The target is a nodulation protein from Ensifer, or possibly one domain of it, and the binder is a 124-residue nanobody.

Target sequence: METQSRGGLKNDGLQAALRRFPDKPLRIRQLMLGSESFRGLCEDLALAERALATIDTFEADVREERRREFEELIVSLADELNQFLT

Starting nanobody: QVQLQESGGGLVQAGGSLRLSCATSTHGFRGINMAWFRQAPGKEREFVAVLNWIDDSTDYANSVKNRFTISRDNAKNTVYLQMNSLKPEDTAVYYCAAQKRSRLSRDEGSYDNWGQGTQVTVSS

A model of the two together, with the target as the first chain:
Amino acid sequence: METQSRGGLKNDGLQAALRRFPDKPLRIRQLMLGSESFRGLCEDLALAERALATIDTFEADVREERRREFEELIVSLADELNQFLT
Amino acid sequence: QVQLQESGGGLVQAGGSLRLSCATSTHGFRGINMAWFRQAPGKEREFVAVLNWIDDSTDYANSVKNRFTISRDNAKNTVYLQMNSLKPEDTAVYYCAAQKRSRLSRDEGSYDNWGQGTQVTVSS
């Protein structure tokens, strides 16, 4: 028995942040423990990256609109994460 | 803050269908989860369905699973609840609710913004 979310929203968020900012692993881990806002951004980033990677699961008539939305969202989320880290 | 307005409620015979809409502000909080709750007279408000706006993942109360479908139209900033095979027990005021970035949650306390509600009445 598996849930759709068991595959690692928590772990995927941490991994997404570490991949994008590999030079600040301690700060990322501190923020993951201490900031709900940071955790939420990381989780959203991981979700957006997975959604983009699996874009073919979306209905064909909305696929390109969704792709554009995810690409813009990923840029925005990465910028917000950078603000936490600098 | 996010502004929510429900519509589409009404009177319908048992076995029938109805689609509720929840319009959200165009500049509302992206990264929110959208949910439907309902409250029958004399009962506590109960969870119906929730949708994550990023990846469209969903969760449903057991009592409505396979009969109700939550969905959205990003161009219209609107969330829908398609209700099929309606039963008299589905009679309630239906509320649209929004929460900030979080896991999908069935707990009404996790929701920061609520609509005014729309009445659905299912006659036997």

The site is helical and draws on the target's stretches from S37 to A48 and from E65 to F84, where acidic residues such as D44, E69 and E80 lie among hydrophobic ones such as L41, L73 and L77. Numbering runs sequentially along each chain, and all substitutions are in the nanobody. Every structure and outcome here comes from computation, with nothing measured at the bench. Each design is compared with the incumbent, the best so far, beginning with the starting nanobody, which has no reliable modelled pose.

## Design 1

W53R+R101Y+L104K raises predicted affinity sharply and becomes the incumbent. A defined pose appears. In CDR2, R53 forms a salt bridge with target E69 and a backbone hydrogen bond with target R66. In CDR3, Y101 lies against the target's S37, L41, E80 and F84, while K104 touches its E36. A cation beside a carboxylate and a ring on a partly hydrophobic patch both make sense, but the individual contributions cannot be separated here.

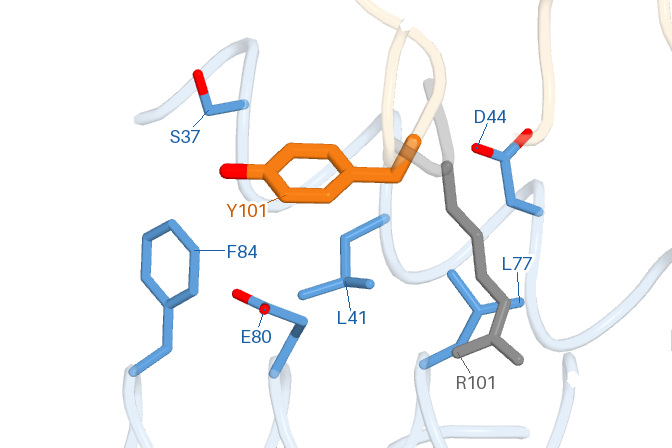
R101Y near target S37, L41, E80 and F84, with the old binder laid onto the new pose, the old side chain gray, the new one orange and target residues blue. Dashes in these pictures mark polar contacts in a single prediction; the discussion ignores those that don't recur across predictions.

## Design 2

R53V+I54R+Y101R underperforms badly in silico, leaving no credible pose. Valine cannot replace the salt bridge to target E69, and position 101 loses its ring. I54, which rests on the target's D44, L47 and A48, becomes long and charged. Any of these could be responsible.

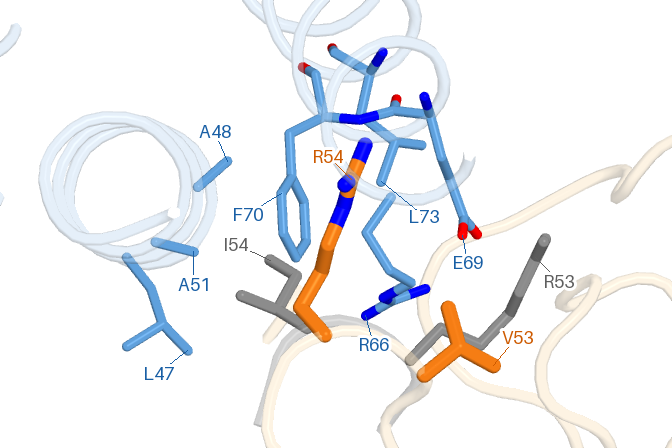
I54R and R53V laid onto the earlier pose, near target L47, A48, R66 and E69.

## Design 3

F29T+R30T+R53S is predicted to impair binding. In CDR1, F29 had touched target S76 and R30 had paired with target E72, while R53 held target E69 and R66. None of the short polar replacements keeps a stable contact, and the nanobody shifts. Removing positive charge opposite glutamates is a plausible cause.

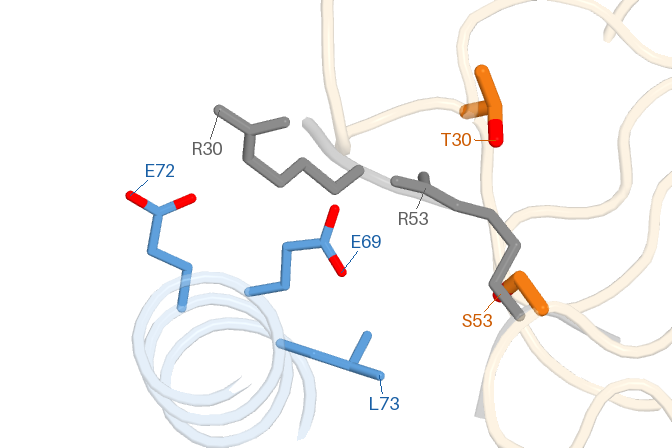
R53S and R30T near target E69, E72 and L73.

## Design 4

D55L is expected to enhance affinity and is carried forward. The CDR2 aspartate lay against target L47, yet the leucine finds no lasting partner. Nearby, R53 gains packing against target E69, and R30 against target S76. The benefit may come from removing a negative charge near an acidic surface, since direct contact by the leucine does not explain it.

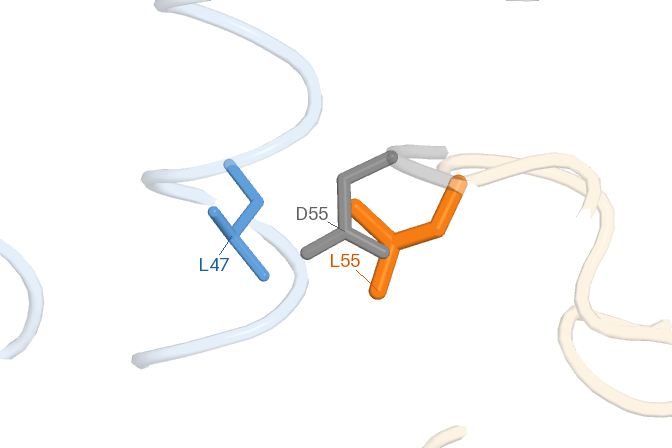
D55L beside target L47.

## Design 5

With I32V, predicted affinity rises again, making this the incumbent. The CDR1 isoleucine touched the target's D44, L73 and L77; valine keeps D44 and L77 and lets go of L73. Gaining by losing a methylene suggests a snug space, where the smaller branched side chain sits more comfortably.

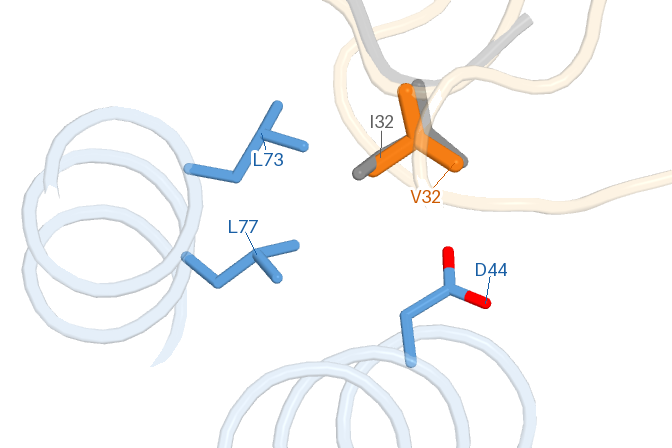
I32V among target D44, L73 and L77.

## Design 6

Predicted binding is much weaker for R53L+D56E+Y101M. The incumbent's R53 bridges target E69 and E72 and lies along L73, whereas leucine only grazes target F70. M101 retains target L41 but loses S37 and E80, and the pose moves. E56 gains a salt bridge to target R66, which the aspartate merely brushed, but this does not rescue the combination.

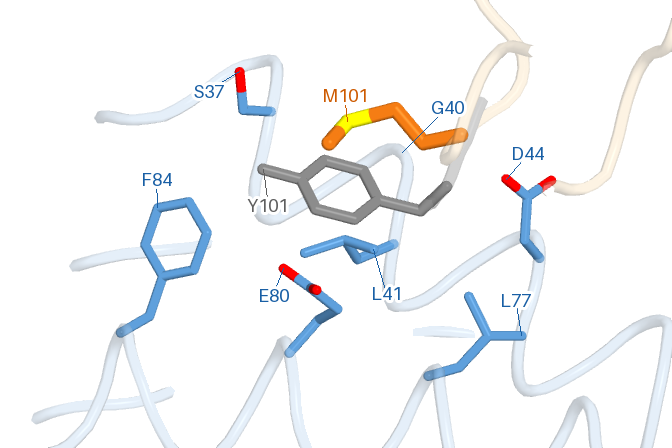
Y101M near target S37, L41, E80 and F84.

## Design 7

Y101S is expected to reduce affinity. Serine touches the target's G40 and L41 but cannot span from S37 to E80 as tyrosine does. Binder R103 picks up a salt bridge with target E36, though it also approaches the like-charged target R39. With only one substitution, the loss points to the value of the tyrosine's broad surface.

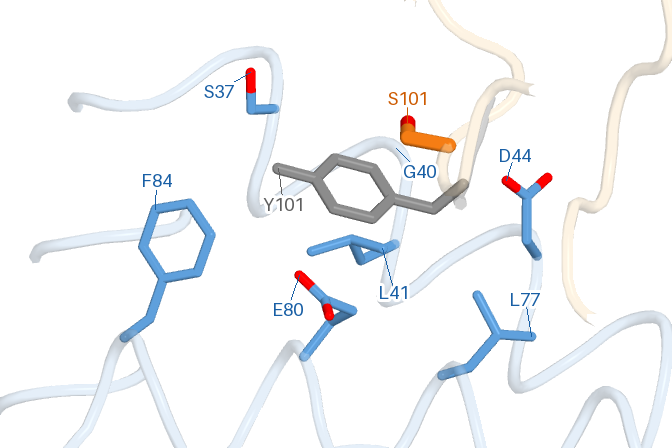
Y101S near target S37, G40, L41 and E80.

## Design 8

F29P+D56G+Y101S is predicted to impair binding severely. F29 and D56 made only glancing contacts, with target E72 and R66 respectively, and their replacements make none that persist. S101 keeps just target L41. The nanobody shifts, and its framework N74 loses hydrogen bonds to target E65 and E69. The drop exceeds that for Y101S alone, perhaps because proline restricts CDR1 or glycine loosens CDR2.

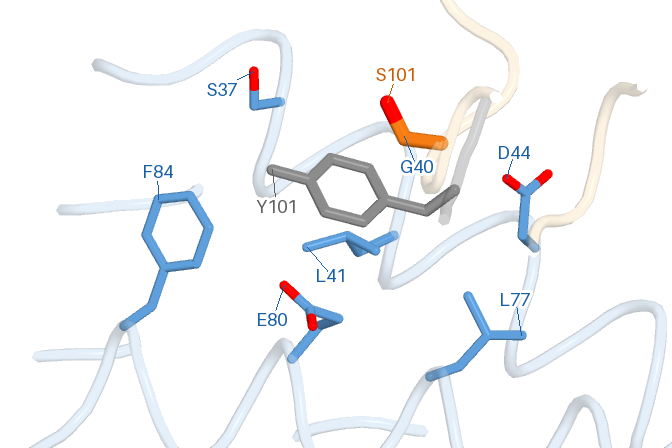
Y101S near target L41, L77 and E80.

## Design 9

V32H lowers predicted affinity steeply. Histidine holds neither of valine's target partners, D44 and L77, and the pose changes. R53 leaves target E69 and R66 to pair with D44, while R30 reaches target E69 but comes close to the positive R66. A larger, polar ring apparently cannot occupy the valine's space, and the damage spreads to CDR2.

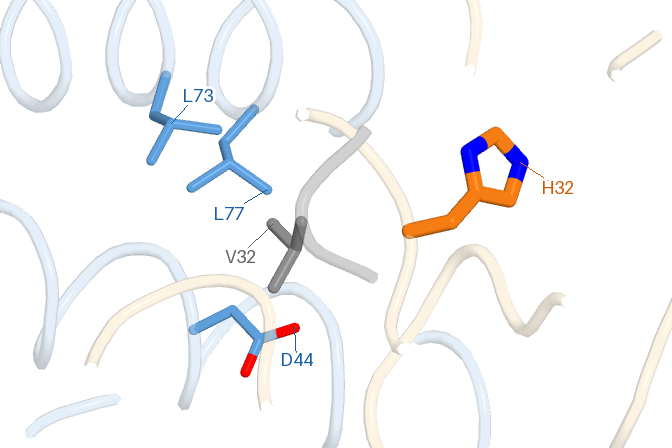
V32H near target D44, L73 and L77.

## Design 10

V32N+I54D+K100Y does far worse in silico, with no dependable pose. V32 turns polar, and CDR3 loses the K100 salt bridge to target E80. I54, which packed against the target's D44, L47 and A48 and made a backbone hydrogen bond with R66, becomes acidic. A carboxylate beside target D44 looks unfavorable, although none of these changes is isolated.

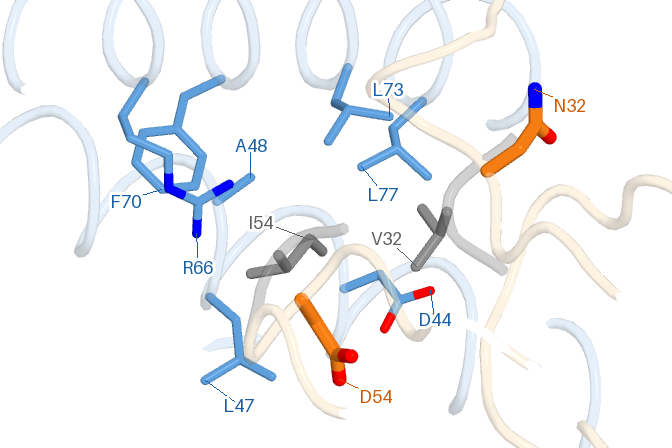
I54D and V32N laid onto the earlier pose, near target D44, L47, A48 and L77.

## Design 11

For Y101R, predicted affinity falls a long way. The arginine looks well placed: it hydrogen bonds to target S37, touches L41 and forms a salt bridge with E80. Elsewhere, binder N74 loses its hydrogen bond to target E69. These contacts hardly explain so large a drop, but together with the serine result they suggest that the patch prefers an aromatic face to polar pairing.

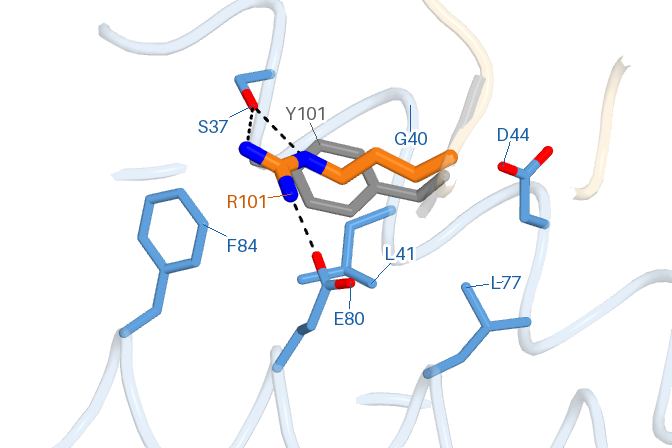
Y101R near target S37, L41 and E80.

## Design 12

R53W is expected to reduce affinity greatly. Tryptophan makes no persistent contact, giving up the salt bridges to target E69 and E72, the packing on L73 and the backbone bond with R66. The nanobody shifts, and V32 leaves target L77. This reversion isolates the arginine's importance, which probably lies in a flexible stem that can cross leucine and deliver charge to the glutamates.

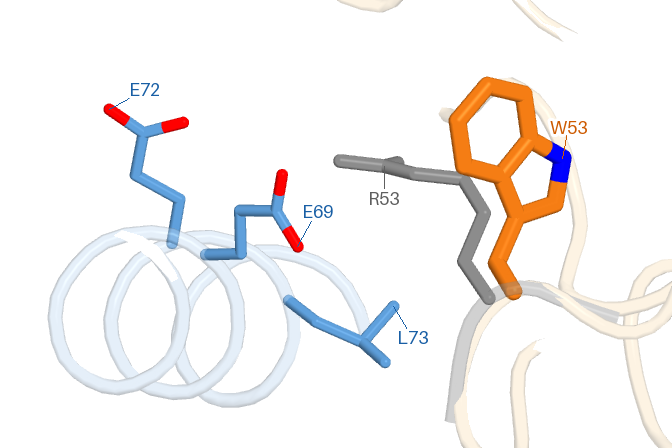
R53W near target E69, E72 and L73.

## Design 13

R30K leaves predicted affinity essentially unchanged, so the incumbent stays. The backbone hydrogen bond to target S76 gives way to light contact with target E72 and L73, and binder L55 settles against target L47. Either basic residue appears to serve here.

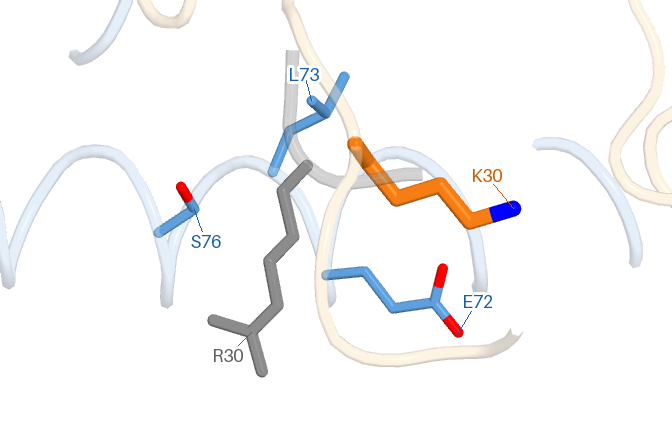
R30K near target E72, L73 and S76.

## Design 14

R103Y underperforms in silico. This CDR3 arginine touches target S37, and tyrosine keeps that contact while adding E36. Binder L55 and D56 also gain contacts, with target L47 and R66 respectively, while N74 loses its hydrogen bond to target E65. The added contacts do not account for the decline; losing a positive charge near an acidic surface might.

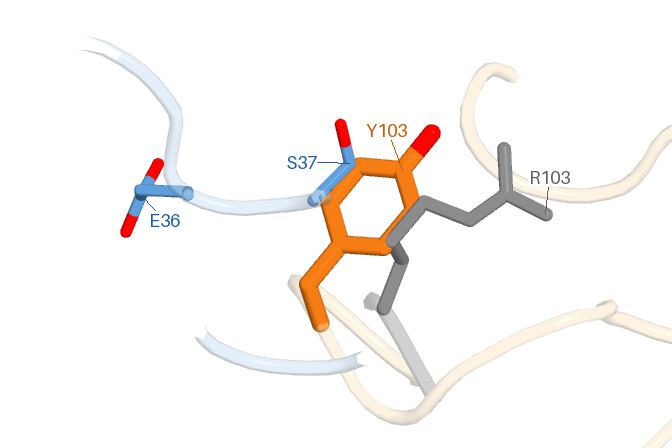
R103Y beside target E36 and S37.

## Design 15

V32I+R103F+K104G makes predicted binding far weaker. I32 touches target L73 in place of L77, and F103 trades target S37 for E36 and G40. Position 104 has no stable partner before or after. The pose slides, and R53 loses its packing against target E69 and L73. Isoleucine is already the poorer choice at 32, and stripping positive charge from CDR3 may compound the cost.

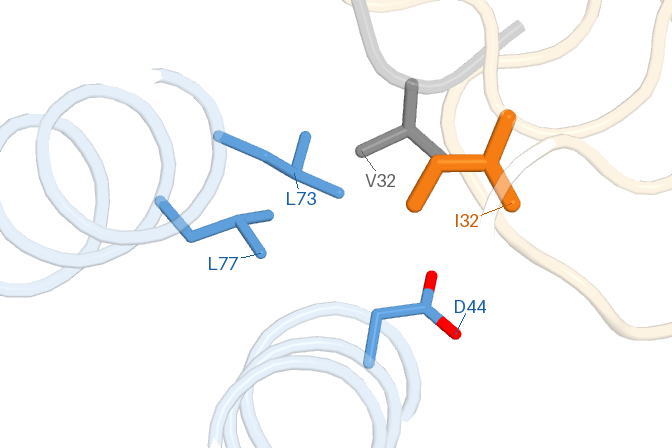
V32I near target D44, L73 and L77.

## Design 16

E108L makes no appreciable difference to predicted affinity and is not kept. Neither side chain at this CDR3 position engages the target. Removing a negative charge therefore does not help everywhere, and probably matters only near the interface.

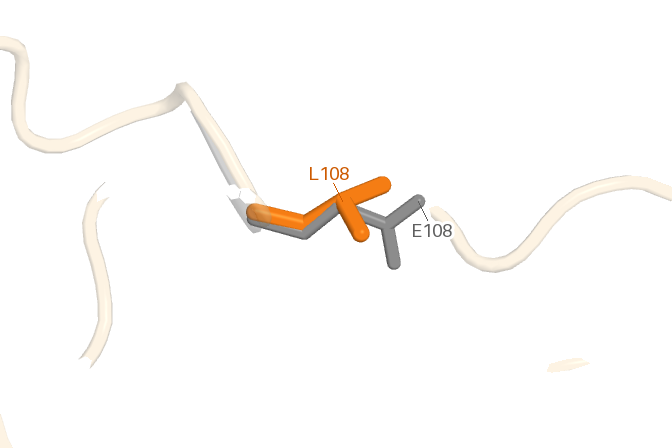
E108L, with no target residue close enough to draw.

## Design 17

Predicted affinity drops heavily with F29L+V32A+L55P, and no convincing pose remains. F29 and L55 only skimmed the target, at E72 and R66 respectively, whereas V32 packed against its D44 and L77. Alanine may be too small to fill that space, or proline may distort CDR2; this design cannot distinguish them.

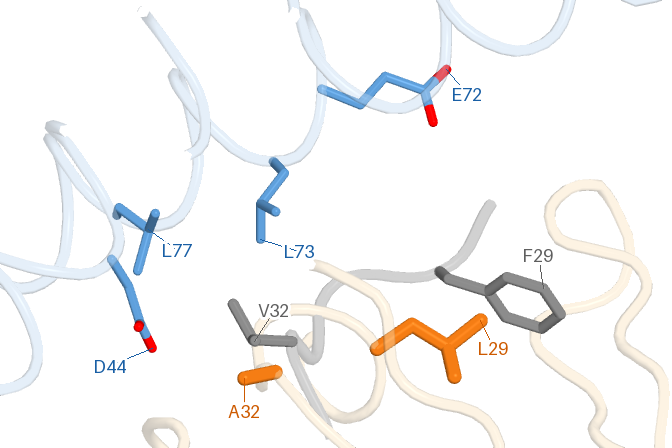
V32A and F29L near target D44, E72, L73 and L77.

## Design 18

V32I+R53W+Y101R is predicted to weaken binding drastically. I32 again exchanges target L77 for L73, W53 only brushes target R66 and E69, and R101 keeps just a salt bridge with target E80. As the pose shifts, binder I54 leaves target D44 and N74 leaves target E65. Each substitution is unfavorable on its own, and combining them brings no rescue.

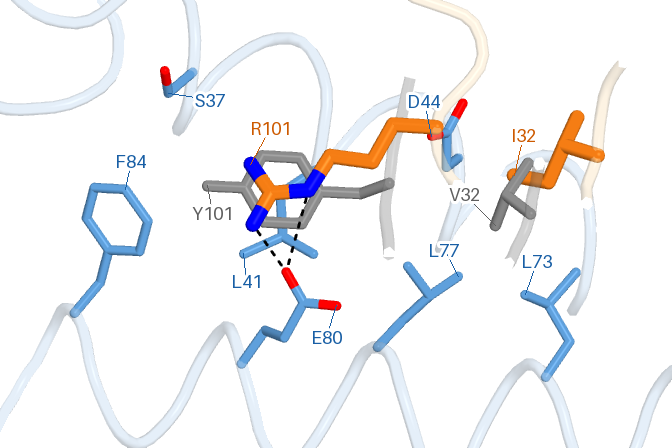
Y101R and V32I near target D44, L73, L77 and E80.

## What the target wants

The best design overall is design 5, which carries I32V+W53R+D55L+R101Y+L104K. It far outperforms the start in silico and has a confidently modelled interface.

Final nanobody: QVQLQESGGGLVQAGGSLRLSCATSTHGFRGVNMAWFRQAPGKEREFVAVLNRILDSTDYANSVKNRFTISRDNAKNTVYLQMNSLKPEDTAVYYCAAQKYSRKSRDEGSYDNWGQGTQVTVSS

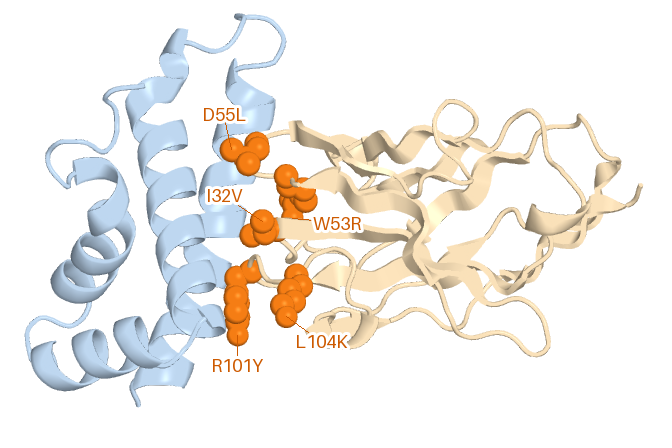
The final complex, with the target pale blue, the binder pale orange and side chains that differ from the start as orange spheres.

The predictions favor positive charge facing the target's glutamates, with well-fitted packing between them. The clearest preferences are arginine at 53 for target E69, E72 and L73; tyrosine at 101 across target S37, L41 and E80; and a compact valine at 32 against target D44 and L77. Leucine is preferred to aspartate at 55, and arginine to tyrosine at 103, while 30 accepts arginine or lysine and 108 appears indifferent.

Other modelled contacts are worth preserving, though none is tested alone. Hydrophobic I54 covers target L47 and A48, K100 pairs with target E80, and S102 hydrogen bonds to target D44. From the framework, the nanobody's R72 pairs with target E69 despite lying near R66, and its N74 hydrogen bonds to target E65 and E69.

The predictions argue against enlarging position 32, replacing the arginine at 53, or giving up the ring at 101, even for a new salt bridge. Loop prolines and glycines, and an acid at 54, appear only in poorly performing combinations and deserve caution. Extra contacts alone are a weak guide, especially when they come with a shift that disturbs the central packing.